User: The target is the bacterial addiction module toxin RelE: MNLKIVVRKQAEADIAAAAIWYDQQNPGLGTEYLRAVDVCIASIARNPAMYATVYRTVKRALLRRFPYGIFYIITNENIVIIACLHGKQNPNRIKSRS

The starting antibody Fv, with its heavy chain (HC) and light chain (LC) each numbered sequentially, is: VH: QVQLQQSGAELVKPGASVKLSCTPSGFSIIALYMQWVKQRPEQGLEWIGRIDADEGETKYDPKFQGKATITADTSSNTAYLQLSSLTSEDTAVYYCASLFKNPFGASGPFYWGQGTTVTVSS VL: DIEMTQSPSSLGVSVGEKVTMSCKSSQNLFSSDVKKNLLAWYQQKPGQSPKLLIYWASTRYSGVPDRFTGTGSGTDFTLTISSVKAEDLAVYYCQQHYSDLVTFGAGTKLELK

The two are predicted to dock like this:
């Protein structure tokens, strides 16, 4: 099955904000964070059913090295990335986005 | 880098309301905390409040409760400041300011708009 | 509510002079999560919007000249200009970004003698 990856605007905003924040910590760390995101999305694309469901149909894949999770749903045509959130951020965002 | 474009100057009568706008470029408003700051002529900076446009959550300085309403429209990528029941004390430059969201709360403003002058005259 | 107290309110200087201004907060601004003091400095020239100089007490924003240095921790912070230029004549504001309720100092005006 060869589902397309679709990244929602809210997830794009999550990813961009975190990358900027990591660069503020240490120049270049934002780039490392973005690479971890790319690797995680690629892993989801290869086996979208592999990761645990955390709320209704929403699944979560954890990033390597960074304490973030990528949240997604699977539709007939797409894998939809709906969030990329830090473990300390309010999980209720998933409910409003799903 | 975020550039913030604010709406033009306003000349208004006492008792009226005014609605100011601020549009970031380069990033979605969803990635930002959008904030408003008041500066009266030859006076300091007063933080009004902020909005998380994604969740709709707002926070205000108590001084501006009932005076200011901050909203956002994600489809137009624009934040708004509405000021009600205007008096001469509301004559000021109003700045929008933004910062990127982060997991540890709202850091201070990093990017400022050019300001919008509101003049309340009888 | 975190009160921010700046001193002096104004400061007369000559070009080339070293100047120091103070910002004190009513609460400790150190965040253990970020491992930084959440204090920023802004420069505002007449007729212009404020511009970020320093964030996290001591980190210069991109493009800010080396002559601007932020120091301090906890509740006591200092902005130093090592050799004042005419273009540095402005009002300088400190601002805490530790609390969800943001507050500014009253400002220090830097003007020519």
């Amino acid at each position: 099955m060869n589902l397309k990856i679709v990244v929602r605007k809210q997830a794009e905003a999550d990813i961009a904000a975190a990358a900027i924040w990591y660069d503020q910590q240490n120049p270049g760390l934002g780039t490392e964070y973005l690479r971890a995101v790319d690797v995680c999305i690629a892993s989801i694309a290869r086996n979208p059913a592999m990761y645990a469901t955390v709320y209704r149909t929403v699944k979560r894949a954890l990033l390597r090295r960074f304490p973030y999770g990528i949240f997604y749903i699977i539709t007939n045509e797409n894998i939809v990335i709906i969030a990329c959130l830090h473990g300390k951020q309010n999980p209720n965002r998933i409910k409003s986005r799903s | 880098q975020v550039q913030l474009q604010q709406s033009g100057a306003e000349l208004v009568k006492p008792g009226a309301s005014v609605k100011l706008s601020c549009t970031p470029s380069g990033f979605s408003i969803i990635a930002l905390y959008m904030q408003w700051v008041k500066q009266r002529p030859e006076q300091g900076l007063e933080w009004i409040g902020r909005i998380d446009a994604d969740e709709g959550e707002t926070k205000y300085d108590p001084k501006f409760q009932g005076k200011a309403t901050i909203t956002a429209d994600t489809s137009s990528n624009t934040a708004y400041l509405q000021l009600s029941s205007l008096t001469s004390e509301d004559t000021a430059v109003y700045y929008c300011a933004s910062l990127f969201k982060n997991p540890f709360g709202a850091s201070g403003p990093f990017y400022w708009g050019q300001g919008t002058t509101v003049t309340v005259s009888s | 509510d975190i009160e921010m107290t700046q001193s002096p309110s104004s400061l007369g200087v000559s070009v080339g002079e070293k100047v120091t201004m103070s910002c004190k907060s009513s609460q400790n601004l150190f965040s253990s999560d970020v491992k930084k003091n959440l204090l920023a400095w802004y420069q505002q020239k007449p007729g212009q919007s404020p511009k970020l100089l320093i964030y996290w007490a001591s980190t210069r924003y991109s493009g800010v000249p080396d002559r601007f240095t932020g120091t301090g921790s906890g509740t006591d912070f200092t902005l130093t200009i090592s050799s004042v230029k005419a273009e540095d004549l402005a009002v300088y504001y400190c601002q805490q970004h530790y609390s969800d309720l943001v507050t500014f100092g009253a400002g220090t005006k830097l003007e020519l003698k």

Reply: Every structure and every change in binding discussed here is a computational prediction, unconfirmed by measurement.

User: Does HC F100P, in CDR-H3, disrupt the binder's association with the target?

Reply: Yes, association is predicted to be disrupted, so the starting design remains the baseline. HC F100 rests against target I20, whereas the proline variant cannot be placed with confidence. Losing that hydrophobic contact and constraining the loop backbone may both contribute.

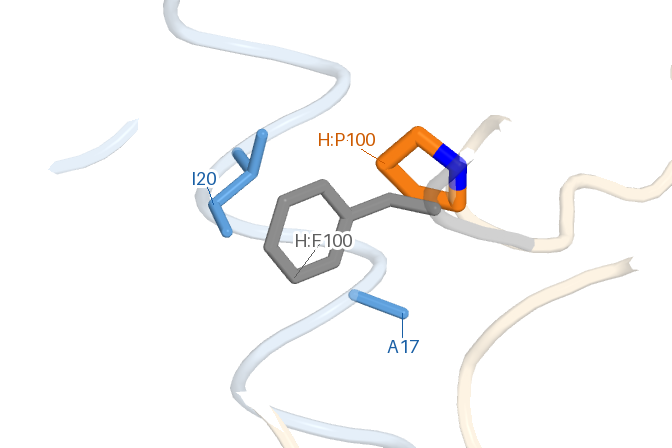
HC F100P, with the old side chain in gray, the new one in orange, and target A17 and I20 in blue. Only one of the repeated predictions is pictured each time, with dashes for its possible hydrogen bonds; some don't hold up in repeat predictions, and the text doesn't count them.

User: Indicate whether combining HC F27I, I30Y and N102F raises, lowers, or preserves binding.

Reply: It lowers predicted binding, and the baseline stands. In CDR-H1, HC I27 reaches target A17 and I20 where phenylalanine has no steady contact, and HC Y30 keeps target Q10 but trades A13 for K9. In CDR-H3, HC F102 keeps target W21 and adds H86.

The pose also shifts. HC D54 gains a salt bridge to target R93 and HC F100 gains target A17 and W21, while HC A31 leaves target A13 and LC W56 leaves target Q24. The shift may cost more than the new contacts repay, but no single substitution can be blamed.

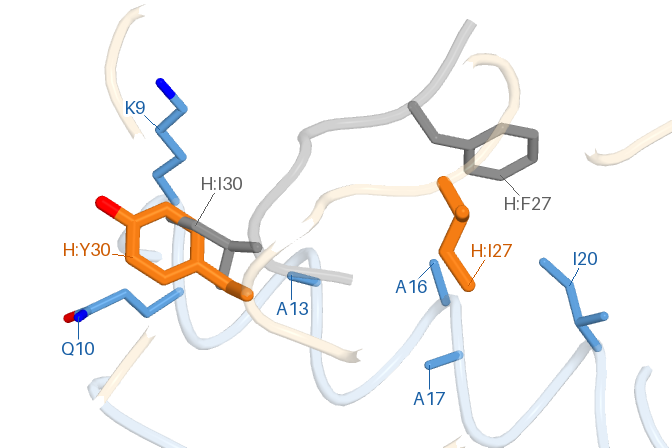
HC I30Y and F27I with target K9, Q10, A13, A17 and I20.

User: Does HC E55L, in CDR-H2, strengthen the binder's hold on the target?

Reply: Yes, it strengthens predicted binding and joins the baseline. HC E55 lies against target R93 and forms a salt bridge with it. Leucine gives up the charge but contacts target N90 and R93, while HC D54 picks up a bridge to R93. With HC D52 also paired there, a third acid may be less useful than a nonpolar surface along the arginine's stem.

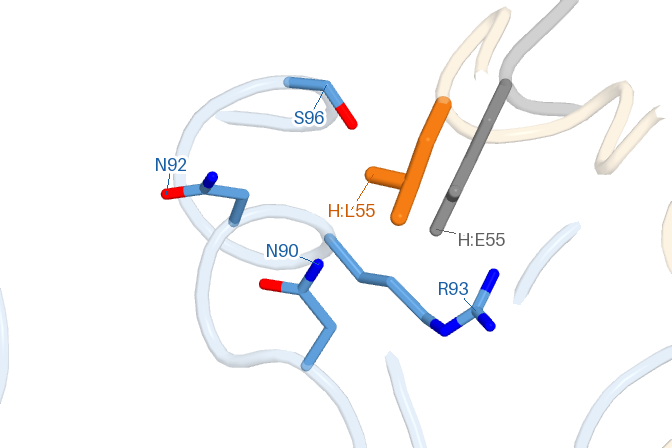
HC E55L beside target N90, N92, R93 and S96.

User: Tell me whether HC D54S, P103T and F104L together improve affinity.

Reply: No, predicted affinity drops sharply, and the set is discarded. In the baseline, HC D54 bridges target R93 and R97, while in CDR-H3 HC P103 meets target H86 and HC F104 meets target W21 and K88. The variant has no reliable pose. Removing a charge and two rings plausibly weakens both patches, though their shares cannot be separated.

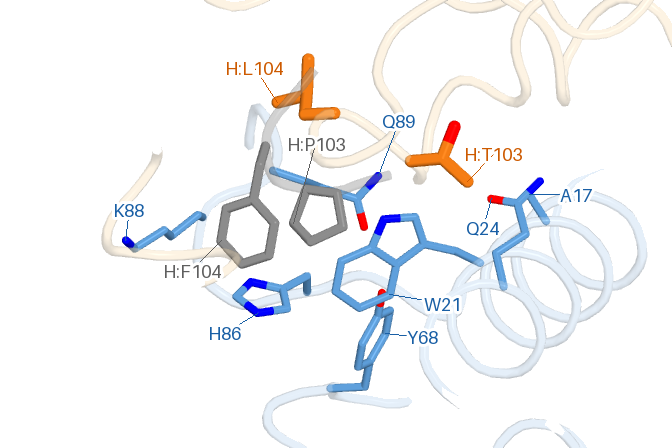
HC P103T and F104L laid onto the earlier pose, near target W21, H86, K88 and Q89.

User: Does HC K101Y, in CDR-H3, disrupt association?

Reply: Yes, modelled association is severely disrupted, so lysine stays. HC K101 sits near the like charge of target R93, yet replacing it with neutral tyrosine leaves no dependable pose. Perhaps this spot suits a flexible, positive side chain better than a broad ring, despite the apparent repulsion.

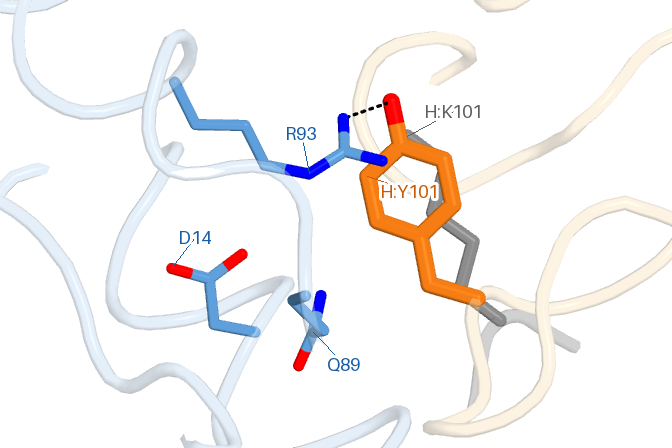
HC K101Y with target D14, Q89 and R93.

User: Indicate whether HC D54E raises, lowers, or preserves binding.

Reply: It roughly preserves predicted binding, and the baseline keeps aspartate. Both acids form salt bridges with target R93 and R97. The flexible arginines can probably accommodate an extra methylene as long as the carboxylate remains.

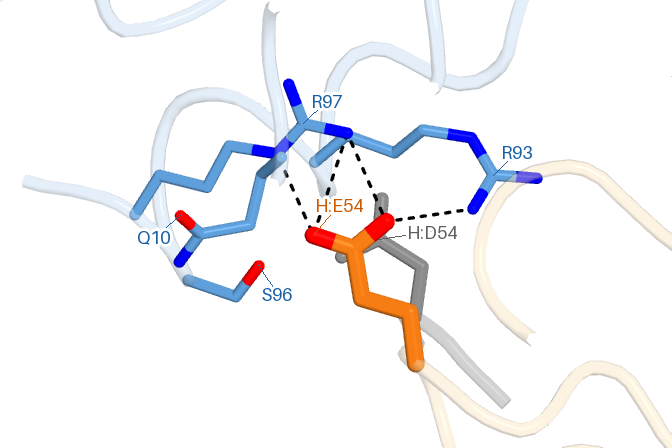
HC D54E with target Q10, R93, S96 and R97.

User: Does combining HC D54G, HC G108V and LC D33Q strengthen the hold?

Reply: No, computed binding gets much weaker, and none is kept. The substitutions remove the acid that pairs HC D54 with target R93 and R97, and the one that pairs LC D33, in CDR-L1, with target K88. HC G108 has no steady target contact, though valine could strain CDR-H3. With three changes and no trustworthy pose, lost charge pairing is only a likely explanation.

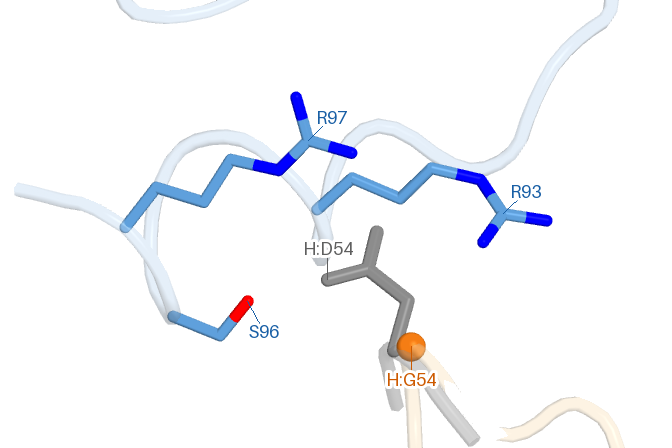
HC D54G laid onto the earlier pose, beside target R93, S96 and R97.

User: Can you tell me whether HC A31V, in CDR-H1, improves affinity?

Reply: No, expected affinity falls steeply, so alanine stays. HC A31 sits against A13 on a target helix, and the valine variant finds no convincing placement. Two alanines allow a very close approach, which probably leaves no room for a larger side chain.

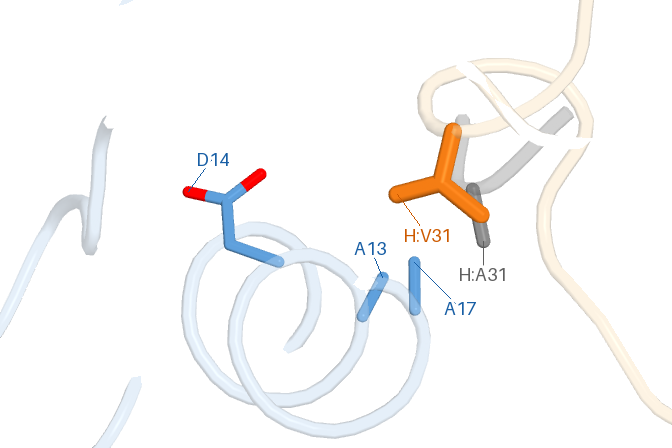
HC A31V with target A13, D14 and A17.

User: Does HC I30L disrupt association?

Reply: No, association is predicted to be strongly promoted, and this becomes the baseline. HC I30 contacts target Q10 and A13, while leucine contacts K9 and Q10. Elsewhere, LC Y55 now rests on target Q24 and hydrogen-bonds to its backbone. Moving the side chain's branch point outward may let the whole Fv seat better along the helix. Tyrosine reaches the same two target residues in the earlier triple substitution, so those contacts alone guarantee nothing.

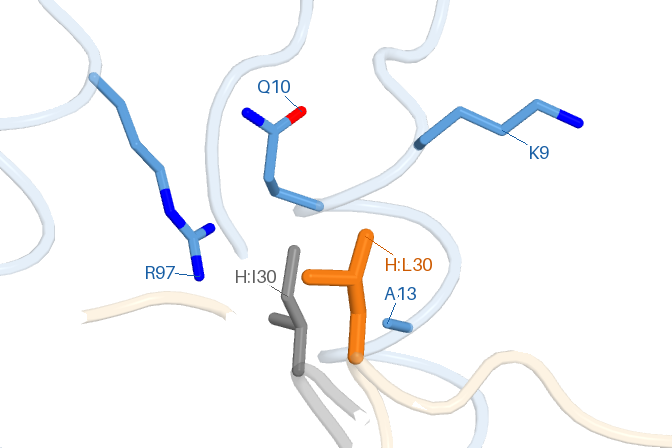
HC I30L with target K9, Q10, A13 and R97.

User: Indicate whether HC N102Y raises, lowers, or preserves binding.

Reply: It greatly lowers predicted binding and is set aside. Like asparagine, tyrosine lies against target W21, and it adds a hydrogen bond to target Q24. HC F100 gains target A17 and LC V34 gains target W21, but LC Y55 loses both of its contacts with target Q24. The bulky ring may disturb a better arrangement, which would fit phenylalanine's presence here in another losing trial.

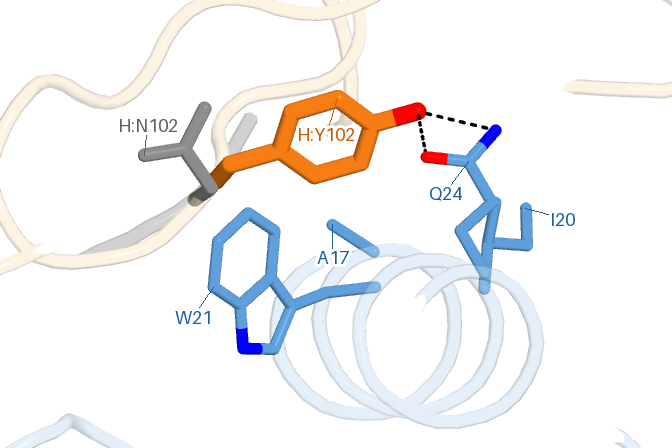
HC N102Y with target A17, I20, W21 and Q24.

User: Does HC D54Y strengthen the hold on the target?

Reply: No, modelled binding gets far weaker, and the baseline is unchanged. Tyrosine cannot replace aspartate's salt bridges to target R93 and R97, and no reliable pose emerges. Since glutamate is tolerated, negative charge seems to be what this position needs, although the ring's bulk may also hurt.

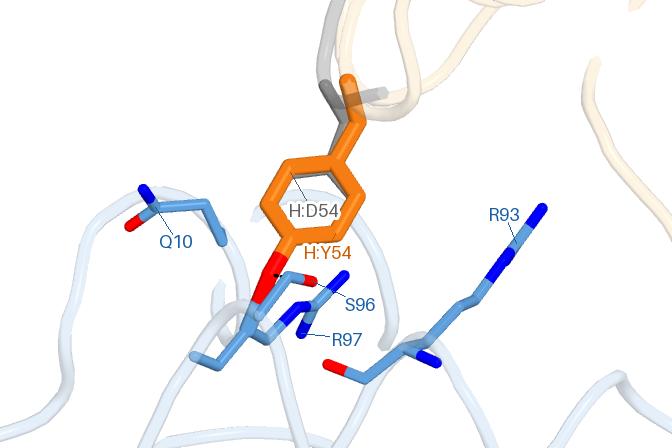
HC D54Y with target Q10, R93, S96 and R97.

User: Tell me whether LC L101I, in CDR-L3, improves affinity.

Reply: No, predicted affinity is about steady, and the baseline keeps leucine. Neither isomer makes a lasting contact with the target, so this conservative exchange probably leaves the interface much as it is.

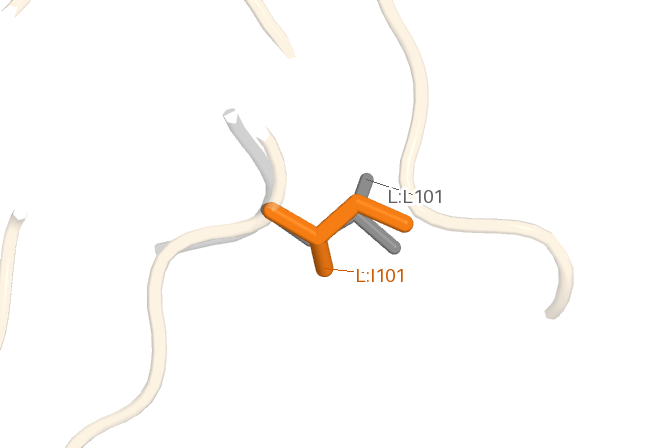
LC L101I, with no target residue close enough to draw.

User: Does combining HC K101R, LC F30Y and LC L101I disrupt association?

Reply: No, predicted association is promoted, and all three enter the baseline. Where lysine only sits near the positive target R93, HC R101 lies against it and forms a salt bridge with target D14. HC P103 also gains target Q89. Against that, HC R101 is near the like charges of target R93 and R97, HC D54 approaches the acidic target D14, and LC Y55 loses its packing against target Q24.

Neither LC position, 30 in CDR-L1 or 101, steadily touches the target before or after. Arginine's longer reach is thus the likeliest source of the gain, but this trial does not isolate it.

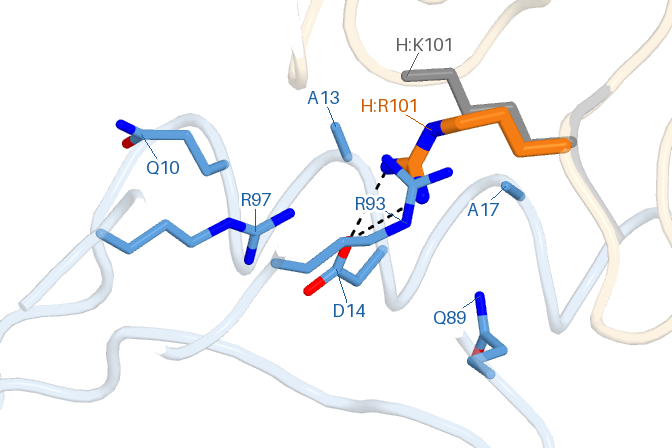
HC K101R with target D14, Q89, R93 and R97.

User: Indicate whether HC L99V, in CDR-H3, raises, lowers, or preserves binding.

Reply: It more or less preserves computed binding, so leucine stays. Neither side chain holds a target contact. Around them, HC F27 gains target A16, HC Y33 hydrogen-bonds to target R93, and LC Y55 settles back against target Q24 as HC P109 leaves it. These rearrangements apparently bring no net benefit.

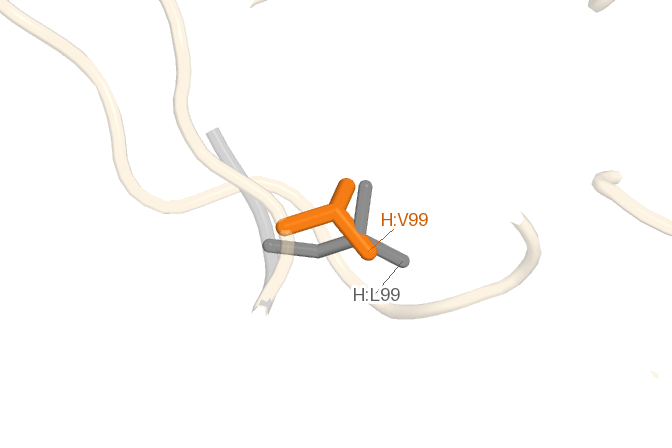
HC L99V, with no target residue near enough to show.

User: Does HC R101P strengthen the hold?

Reply: No, predicted binding gets much weaker, and arginine is retained. Proline only grazes target A17 and W21, giving up the bridge to target D14 and the contact with R93, and HC P103 loses target Q89. Relief from nearby like charges, including that between HC D54 and target D14, apparently cannot compensate. Proline may also distort the loop.

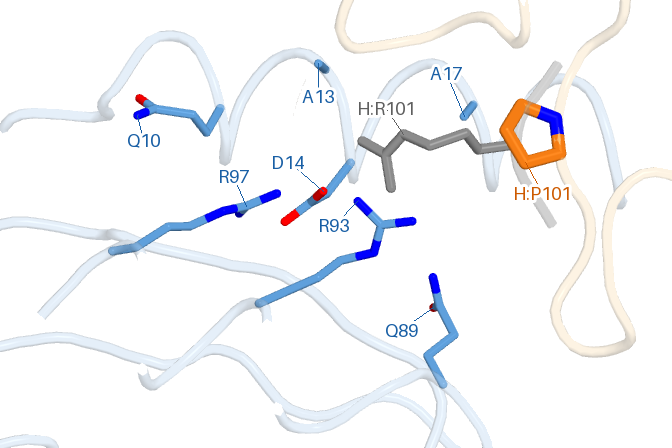
HC R101P with target D14, A17, Q89, R93 and R97.

User: Can you say whether LC V34I, in CDR-L1, improves affinity?

Reply: No, expected affinity is about level, and valine stays. LC V34 just brushes target Q25, and isoleucine makes no consistent contact. The position seems too peripheral for an extra carbon to matter.

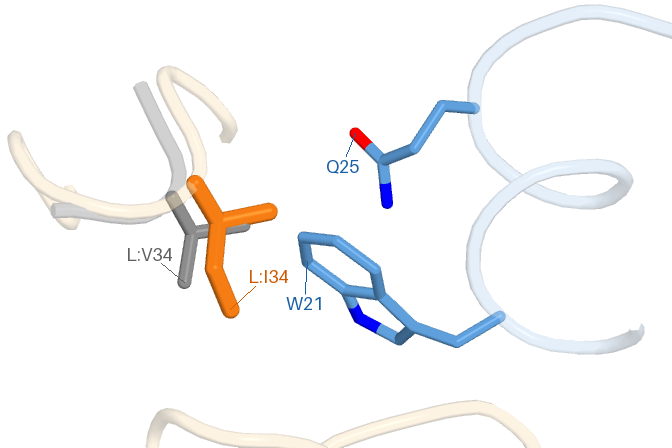
LC V34I with target W21 and Q25.

User: Does HC A31K disrupt association?

Reply: Yes, association is predicted to suffer heavily, so the baseline holds. A long, charged side chain replaces the methyl group facing target A13, and the complex can no longer be modelled with confidence. Valine and lysine differ chemically but both exceed alanine in size, which points to a lack of space.

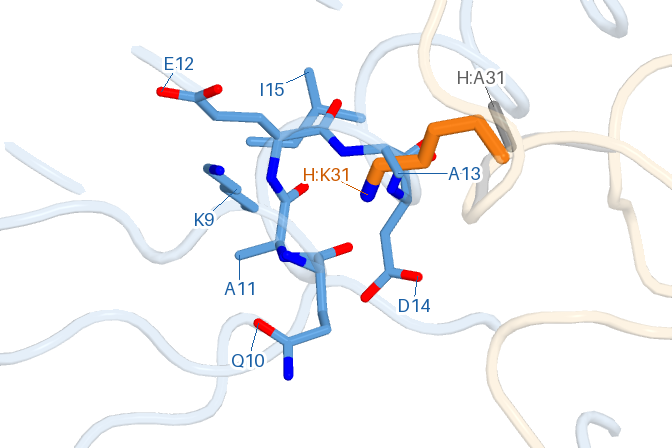
HC A31K laid onto the earlier pose, with target K9 through I15.

User: Indicate whether HC F27R, P103S and Y111S together raise, lower, or preserve binding.

Reply: They lower predicted binding by a wide margin and are not adopted. In this baseline HC F27 leans on target I20, which arginine hardly reaches. HC P103 contacts target W21, H86 and Q89, whereas serine keeps only H86. At the end of CDR-H3, HC Y111S removes a faint touch on target Q24, and HC P109 loses that residue too. Thinner hydrophobic packing is a plausible cause, though the individual effects are unknown.

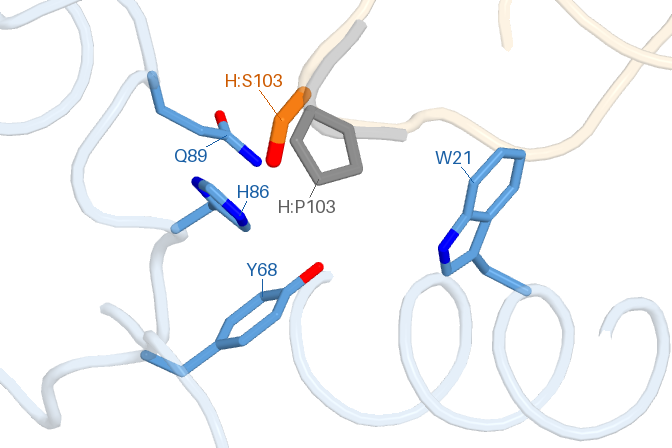
HC P103S with target W21, Y68, H86 and Q89.

User: Which design is best overall?

Reply: It is the one carrying HC I30L, E55L and K101R with LC F30Y and L101I. It is predicted to bind far better than the start, with a confidently modelled interface.

Its sequence is: VH: QVQLQQSGAELVKPGASVKLSCTPSGFSILALYMQWVKQRPEQGLEWIGRIDADLGETKYDPKFQGKATITADTSSNTAYLQLSSLTSEDTAVYYCASLFRNPFGASGPFYWGQGTTVTVSS VL: DIEMTQSPSSLGVSVGEKVTMSCKSSQNLYSSDVKKNLLAWYQQKPGQSPKLLIYWASTRYSGVPDRFTGTGSGTDFTLTISSVKAEDLAVYYCQQHYSDIVTFGAGTKLELK

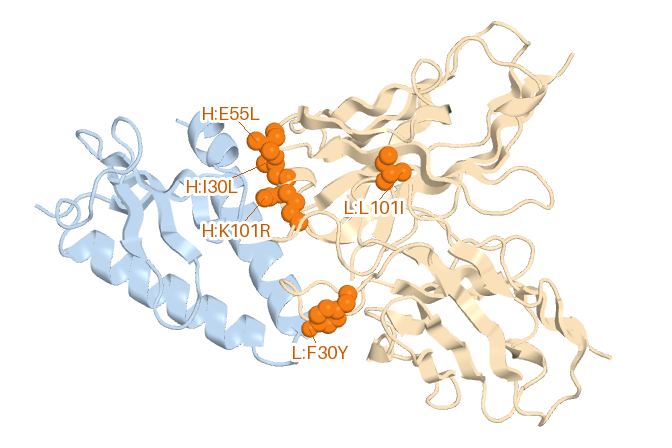
The whole final complex, with the target in pale blue, the binder in pale orange, and side chains that differ from the start as orange spheres.

User: What does this target want from a binder?

Reply: The predictions favor acids facing its basic residues: HC D52 at target R93, aspartate or glutamate at HC 54 for target R93 and R97, and LC D33 at target K88. Of these, only HC 54 is varied alone. Next to it, HC 55 does better as leucine than as another acid. HC 101 appears to need a long, positive side chain, with arginine able to reach target D14.

Along the target helix from K9 to Q25, the predictions favor a close nonpolar fit, with leucine at HC 30 and a small alanine at HC 31. The best design also keeps HC F27 and F100 on target I20, HC N102, P103 and F104 around target W21, and HC P109 and LC W56 at target Q24.

They argue against enlarging HC 31, removing the charge at HC 54, placing proline at HC 100 or 101, or putting an aromatic ring at HC 101 or 102. An added contact may be worth little if it displaces those already holding the two chains against the target.